# Nanobody substitutions against a bacterial PpiC domain-containing protein

Target sequence: MTMKNEPDHIQVQHILIAFSGSLPGQPVKRNQEQARALAYDLLKQAQEGADFDALVRNYTDDQAPGIYGMSNLGVSPARGEYPRNQMVAAFGDTGFPLEVGQVGIADYDPRTSPYGWHIVKRLK

Starting nanobody, numbered sequentially rather than by an antibody scheme: QVQLQESGGGLVQAGGSLRLSCAASGNDISYQLMGWYRQAPGKEREFVAAINWRDITNYADSVKGRFTISRDNAKNTVYLQMNSLKPEDTAVYYCASIMVNYWGQGTQVTVSS

This is the structural model for those sequences.
Amino acid sequence: MTMKNEPDHIQVQHILIAFSGSLPGQPVKRNQEQARALAYDLLKQAQEGADFDALVRNYTDDQAPGIYGMSNLGVSPARGEYPRNQMVAAFGDTGFPLEVGQVGIADYDPRTSPYGWHIVKRLK
Amino acid sequence: QVQLQESGGGLVQAGGSLRLSCAASGNDISYQLMGWYRQAPGKEREFVAAINWRDITNYADSVKGRFTISRDNAKNTVYLQMNSLKPEDTAVYYCASIMVNYWGQGTQVTVSS
Repeated sequence: MTMKNEPDHIQVQHILIAFSGSLPGQPVKRNQEQARALAYDLLKQAQEGADFDALVRNYTDDQAPGIYGMSNLGVSPARGEYPRNQMVAAFGDTGFPLEVGQVGIADYDPRTSPYGWHIVKRLK
Repeated sequence: QVQLQESGGGLVQAGGSLRLSCAASGNDISYQLMGWYRQAPGKEREFVAAINWRDITNYADSVKGRFTISRDNAKNTVYLQMNSLKPEDTAVYYCASIMVNYWGQGTQVTVSS
């Protein structure tokens, strides 16, 4: 999906799968290889219809329920929304192309997804 | 818009205590991974403490046992209680909402020997 079809505002829910050293102050023991394997297993479960709220509560290294509102580039944020360009790029780059209800994944990248893997579901 | 505002810094003698506050506006921080960082002159910013949505806390080794992070959801505020302060704790202290990359402006803590 390209930026041409992206909405001005979205709400996403995500699971963060971090690895040792990737998330400040969190004592995550898994290494990068283990994090990737877990993240893709969770992506598969979510796409097959598993309860996403439960997956977040059970696995996230961020917070539950893991819900974030965002405004797209050049759009004024609504109350409680974060500008896309202020957030870790993984959120927007994965979330804005998704259709409502669709689940995608952001791979770890030192610049655009520095904390690990994000399994992202677009809620709105 | 989301803002984080630190307060409570100042000058204190070694062995003393300070309590830093980080008040959030524009969002509810009760679910967020919140942290305190510090930066001394000429040094890189370093992690101090974090608290997650389940109130599980983590600390840098250099402050463990002396500093306590906590939060008050009713006030949308995160705290850093700093006890047994040392000159080495002198720094600008920053509050952060880590996942959304929001930072306060910082508050100066100076510990005199």

All structures and binding outcomes here are computed predictions, not measurements.

## Trial 1: Val100 to Ile

What does a slightly larger CDR3 side chain do?

Prediction: The variant ranks level with the parent, the best design so far, which is kept. Ile100 retains valine's contacts with target Tyr68 and Tyr82 but loses Met87. Binder Asn27 and Tyr31 also lose contacts.

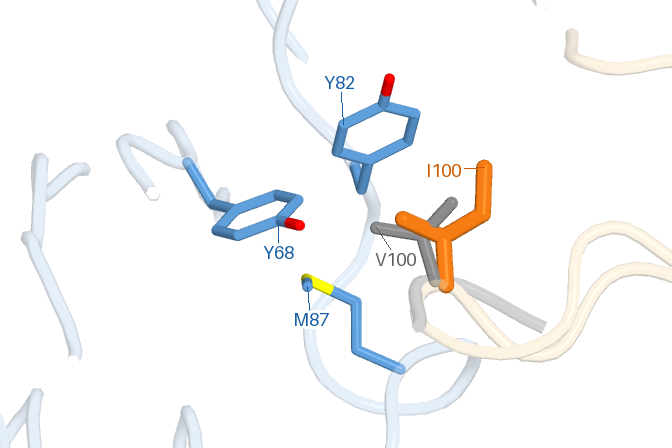
Val100 to Ile, with the old side chain gray, the new one orange, and target Tyr68, Tyr82 and Met87 blue. Each close-up shows one of several predicted models, with close polar atoms joined by dashes; the text counts only contacts that most of the models share.

## Trial 2: Gln32 to Leu

How does a nonpolar residue fare at this CDR1 position?

Prediction: It scores far above the parent and replaces it. Gln32 hydrogen-bonds to target Tyr82, whereas Leu32 rests against target Tyr68. Covering that aromatic ring is probably worth more than the lost bond.

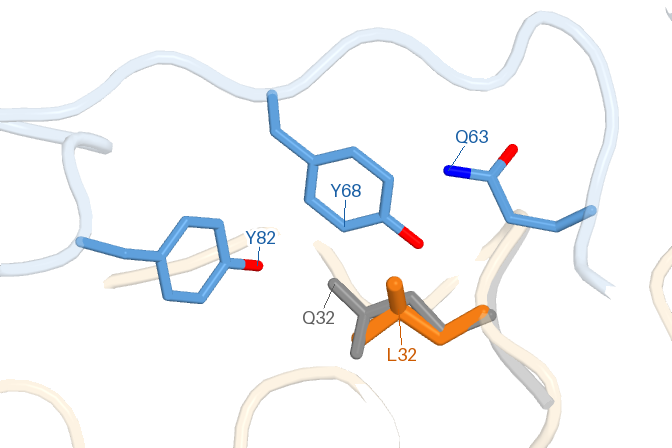
Gln32 to Leu with target Gln63, Tyr68 and Tyr82.

## Trial 3: Met99 to Asn and Val100 to Leu

What follows from changing these CDR3 neighbors together?

Prediction: Predicted affinity decreases sharply, and the pair is dropped. Met99 lies against target Asp62, Phe91 and Tyr115, while Asn99 only hydrogen-bonds to Asp62. Leu100 adds Phe91 and a backbone bond to target Val88, and the nanobody shifts. Losing methionine's nonpolar reach may be costly, but neither substitution is tested alone.

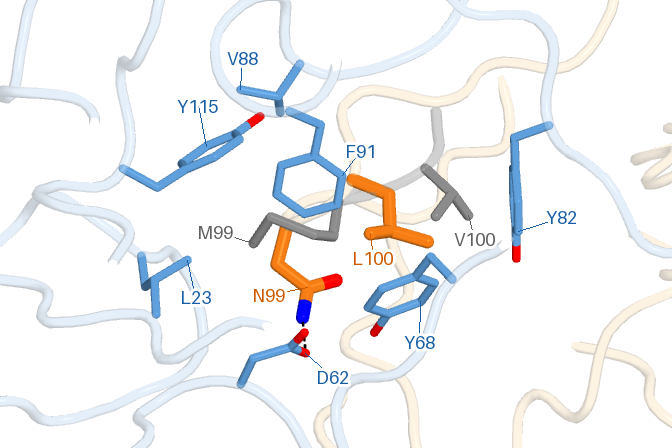
Met99 to Asn and Val100 to Leu with target Asp62, Tyr68, Tyr82, Val88, Phe91 and Tyr115.

## Trial 4: Leu32 to Val

Does side-chain length matter here?

Prediction: Valine ranks far lower, so leucine stays. Val32 loses target Tyr68 and only grazes Gln63. Nonpolar character alone seems insufficient without the length to reach the ring.

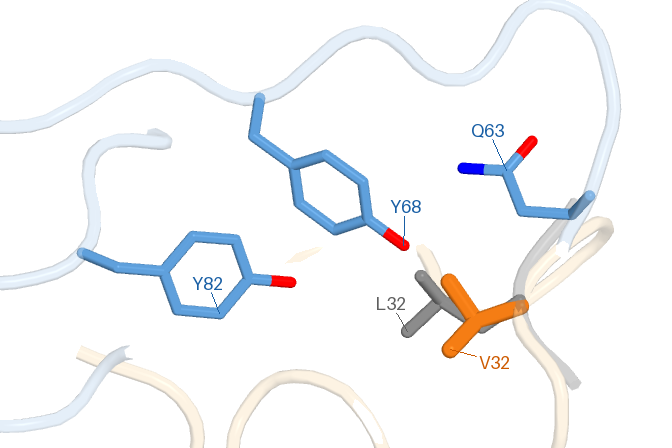
Leu32 to Val with target Gln63, Tyr68 and Tyr82.

## Trial 5: Ile98 to Trp

What does a large ring do in this part of CDR3?

Prediction: The predicted effect is negative, and Ile98 remains. Both side chains contact target Pro24 and Tyr115. New backbone bonds form nearby, but binder Asn27 loses its bond to Tyr82, Asn58 leaves Pro27, and Val100 leaves Tyr68. The bulk may unsettle the wider interface.

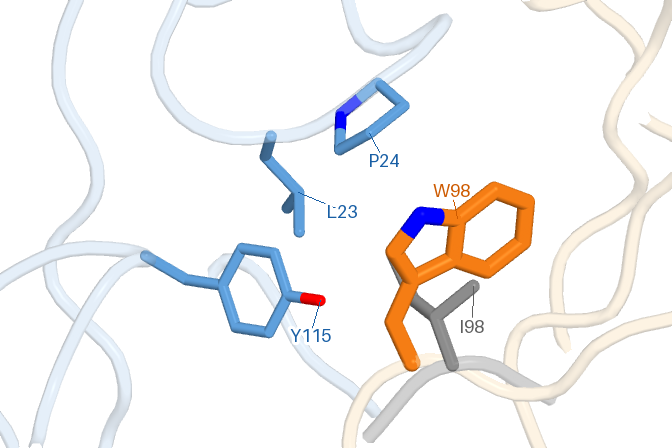
Ile98 to Trp with target Leu23, Pro24 and Tyr115.

## Trial 6: Ile98 to Tyr

How does a ring bearing a hydroxyl compare?

Prediction: It scores far below the parent and is discarded. Tyr98 keeps isoleucine's partners, adds target Leu23, and hydrogen-bonds to Pro24 and Tyr115. Yet the same three contacts disappear as with tryptophan, suggesting that local gains come at the expense of overall fit.

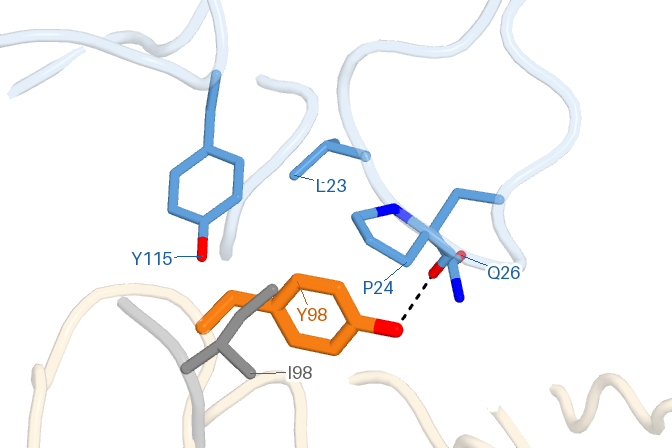
Ile98 to Tyr with target Leu23, Pro24, Gln26 and Tyr115.

## Trial 7: Asn27 to Val and Asn101 to Ser

What happens when asparagines in CDR1 and CDR3 are replaced?

Prediction: The pair ranks far lower and is set aside. In the parent, Asn27 hydrogen-bonds to target Tyr82 and the Gly80 backbone, while Asn101 brushes Gln86. Valine's side chain cannot form such bonds, but the variant has no reliable modelled placement, so the cause is uncertain.

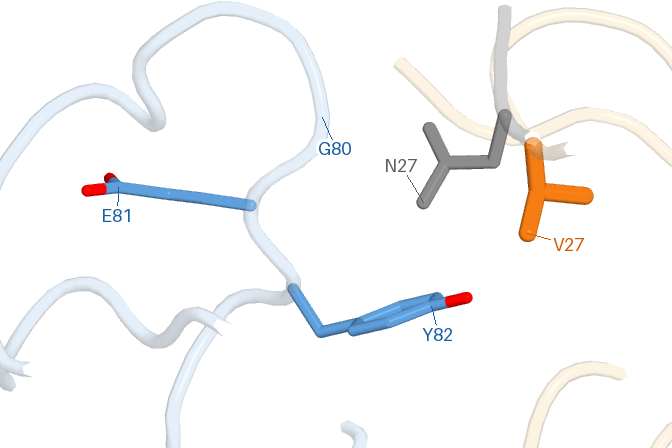
Asn27 to Val with target Gly80, Glu81 and Tyr82.

## Trial 8: Tyr31 to Gln and Val100 to Gln

How do glutamines fare in CDR1 and CDR3?

Prediction: Together they are predicted to destabilize the complex greatly, and the parent stands. Gln31 meets target Gln63 more fully than tyrosine does. Gln100 keeps Tyr82 but trades Tyr68 for Met87. A polar amide may suit this aromatic patch poorly, though either substitution could be responsible.

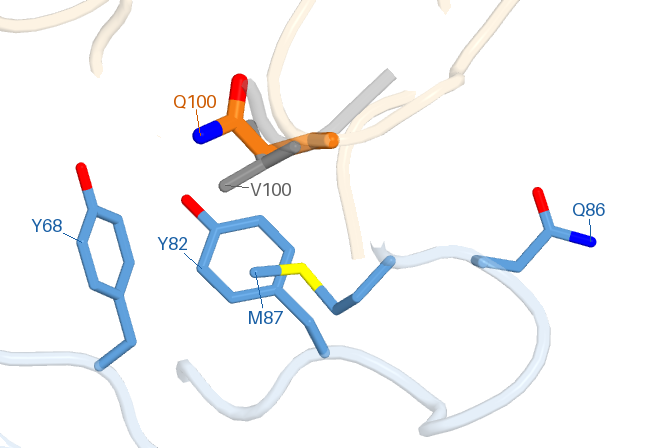
Val100 to Gln with target Tyr68, Tyr82, Gln86 and Met87.

## Trial 9: Tyr102 to Phe

Does this CDR3 hydroxyl matter?

Prediction: The predicted effect is neutral, and the parent is retained. Tyr102 contacts target Tyr82 and Gln86, whereas Phe102 only skims Gln86. Those contacts appear to contribute little.

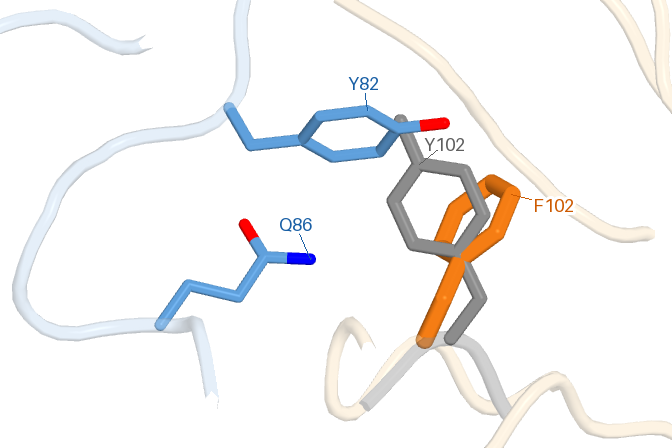
Tyr102 to Phe with target Tyr82 and Gln86.

## Trial 10: Arg54 to Asn

What does a shorter, uncharged residue do in CDR2?

Prediction: Predicted affinity decreases steeply, so Arg54 stays. It hydrogen-bonds to the backbone of target Arg57, while Asn54 makes no consistent contact. Asparagine is probably too short to span the gap.

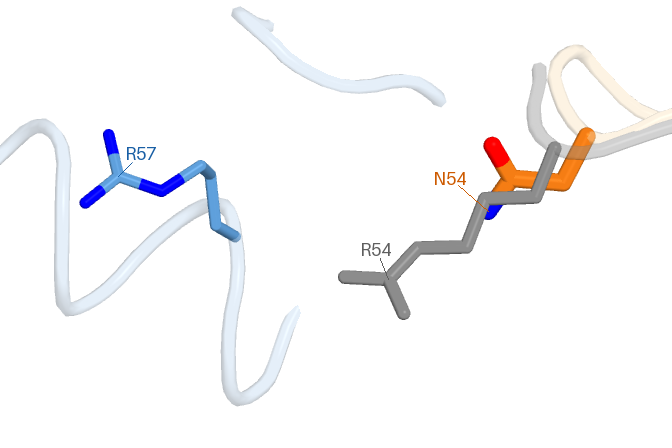
Arg54 to Asn with target Arg57.

## Trial 11: Tyr31 to Arg and Ile98 to Arg

What is the effect of two added positive charges?

Prediction: This variant scores below the parent and is not kept. Arg31 improves on tyrosine's faint contacts, meeting target Gln63 and bonding to the Ala64 backbone. Arg98 bonds to Tyr115 but loses Pro24. Binder Asn27 again loses its Tyr82 bond, as with the other large residues at 98, although the two arginines' effects cannot be separated.

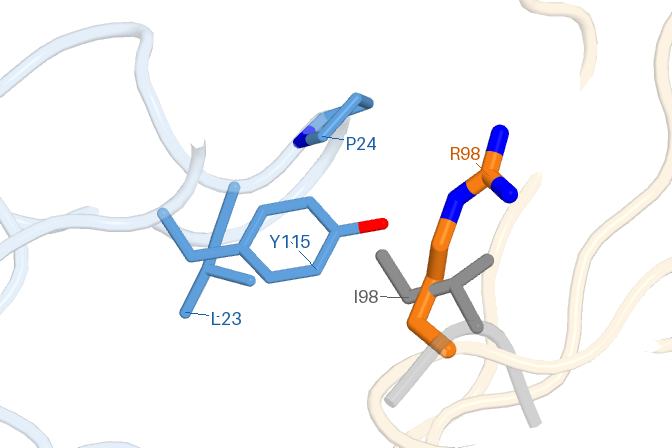
Ile98 to Arg with target Leu23, Pro24 and Tyr115.

## Trial 12: Leu33 to Thr

How does a small polar residue fare here in CDR1?

Prediction: It ranks far lower, and leucine is retained. Leu33 nestles against target Leu23 and Gln26, whereas Thr33 has no lasting partner. Binder Val100 also leaves Tyr68. The leucine pair probably provides a hydrophobic contact that threonine cannot replace.

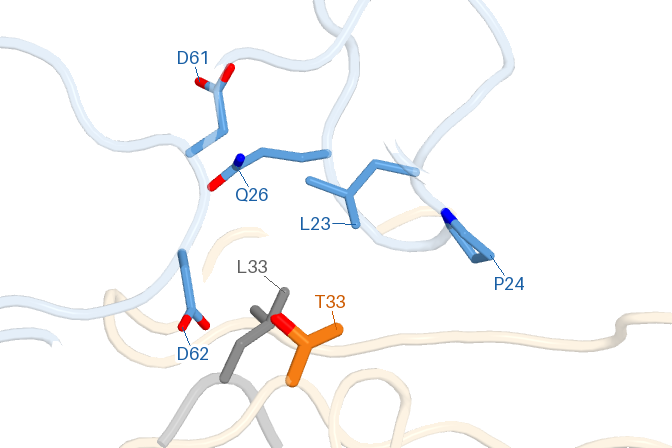
Leu33 to Thr with target Leu23, Pro24, Gln26, Asp61 and Asp62.

## Trial 13: Tyr31 to Asn and Val100 to Ile

What comes of pairing a smaller CDR1 residue with a larger CDR3 one?

Prediction: The predicted effect is positive, and this becomes the parent. Asn31 lightly touches target Gln63 and Ala64, as tyrosine does, plus Pro65. Ile100 keeps valine's partners, Tyr68 and Tyr82. These contacts hardly explain the gain. Ile100 alone is neutral in trial 1, but that parent differs, so the credit belongs to the pair.

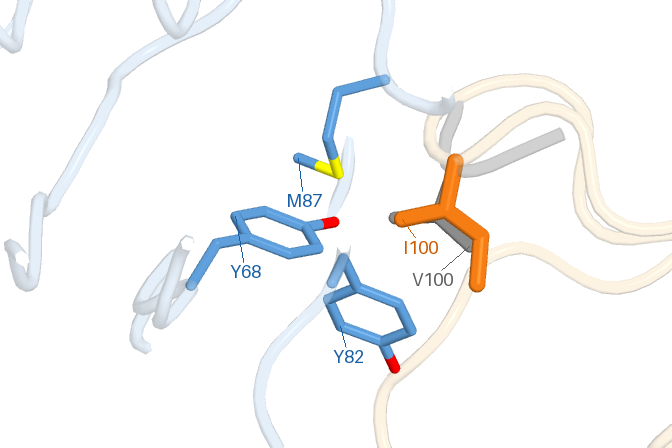
Val100 to Ile with target Tyr68, Tyr82 and Met87.

## Trial 14: Trp53 to Leu

What happens when an aliphatic residue replaces this CDR2 ring?

Prediction: Leucine scores far below the parent, so Trp53 stays. Both contact target Gln63 and Ala64, but binder Arg54 loses its bond to the Arg57 backbone. The broad ring may cover more surface and help position its neighbor.

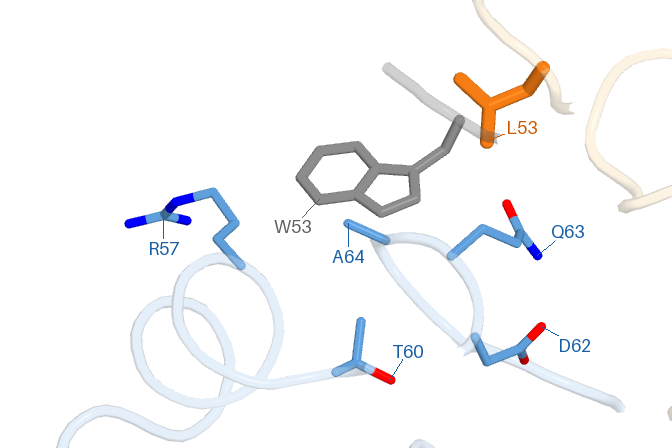
Trp53 to Leu with target Arg57, Thr60, Asp62, Gln63 and Ala64.

## Trial 15: Asn31 to Ser

How does a still smaller polar residue compare?

Prediction: Predicted affinity decreases, and Asn31 is kept. Of asparagine's light contacts with target Gln63, Ala64 and Pro65, serine retains only the first. Binder Arg54 also loses its backbone partner, which may outweigh a new bond from binder Asn58 to Gly25.

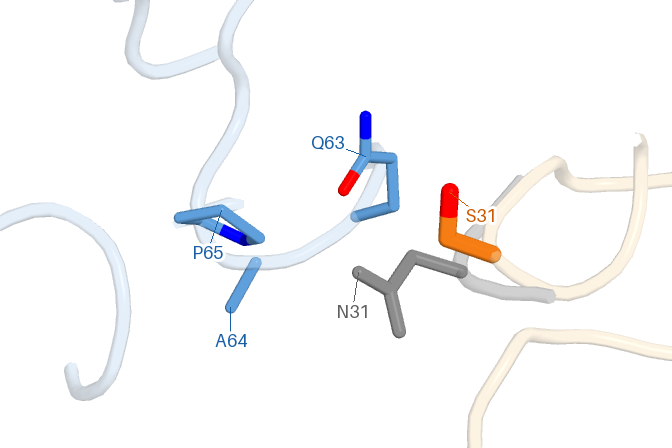
Asn31 to Ser with target Gln63, Ala64 and Pro65.

## Trial 16: Leu33 to Asn

What does an amide of similar size do here?

Prediction: It is predicted to destabilize the complex, and Leu33 remains. Asn33 gives up target Leu23 and Gln26 for glancing contacts with Asp61, Asp62 and Gln63, and binder Leu32 loses Tyr68. As with threonine, a polar group seems a poor partner for Leu23.

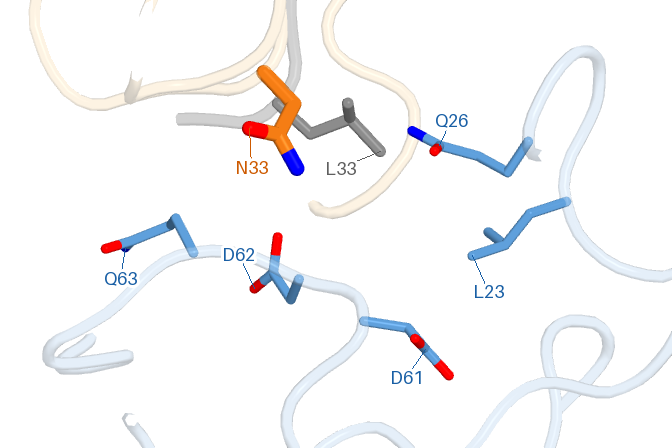
Leu33 to Asn with target Leu23, Gln26, Asp61, Asp62 and Gln63.

## Trial 17: Tyr102 to Leu

What does removing this ring do?

Prediction: The variant ranks higher and becomes the parent. Leu102 meets target Gln86 more lightly than tyrosine does, and binder Asn27 loses some contact with Tyr82 while keeping its hydrogen bond. The contacts do not explain the improvement.

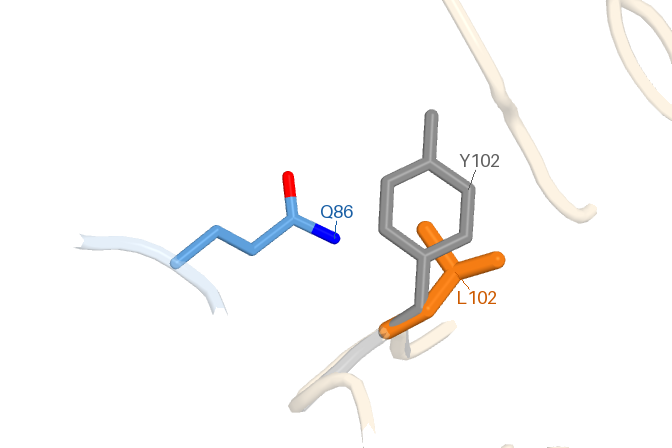
Tyr102 to Leu with target Gln86.

## The resulting design

The best design carries Tyr31 to Asn, Gln32 to Leu, Val100 to Ile and Tyr102 to Leu. It ranks far above the start, with a confidently modelled interface.

Final sequence: QVQLQESGGGLVQAGGSLRLSCAASGNDISNLLMGWYRQAPGKEREFVAAINWRDITNYADSVKGRFTISRDNAKNTVYLQMNSLKPEDTAVYYCASIMINLWGQGTQVTVSS

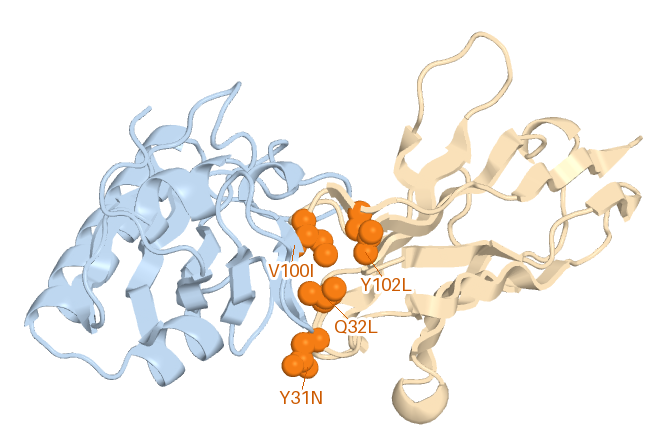
The final complex, with the target pale blue, the binder pale orange, and side chains that differ from the start as orange spheres.

## What this target wants

The predictions favor nonpolar side chains of the right reach. Binder Leu32 covers target Tyr68, Ile100 spans Tyr68, Tyr82 and Met87, Leu33 meets Leu23, and Ile98 fits against Pro24 and Tyr115. Met99 contacts Phe91 and Tyr115, though its contribution is not isolated.

Around these, they favor binder Trp53 against target Gln63 and Ala64, and the long Arg54 reaching the Arg57 backbone. Binder Asn27 bonds to Gly80 and Tyr82 and seems worth preserving. Asparagine at 31 and leucine at 102 are preferred for less clear reasons.

The predictions argue against a shorter residue at 32, polar residues at 33, aromatic bulk at 98, and smaller replacements at 53 or 54. Extra hydrogen bonds alone are a poor guide, since several variants gain them and still rank lower.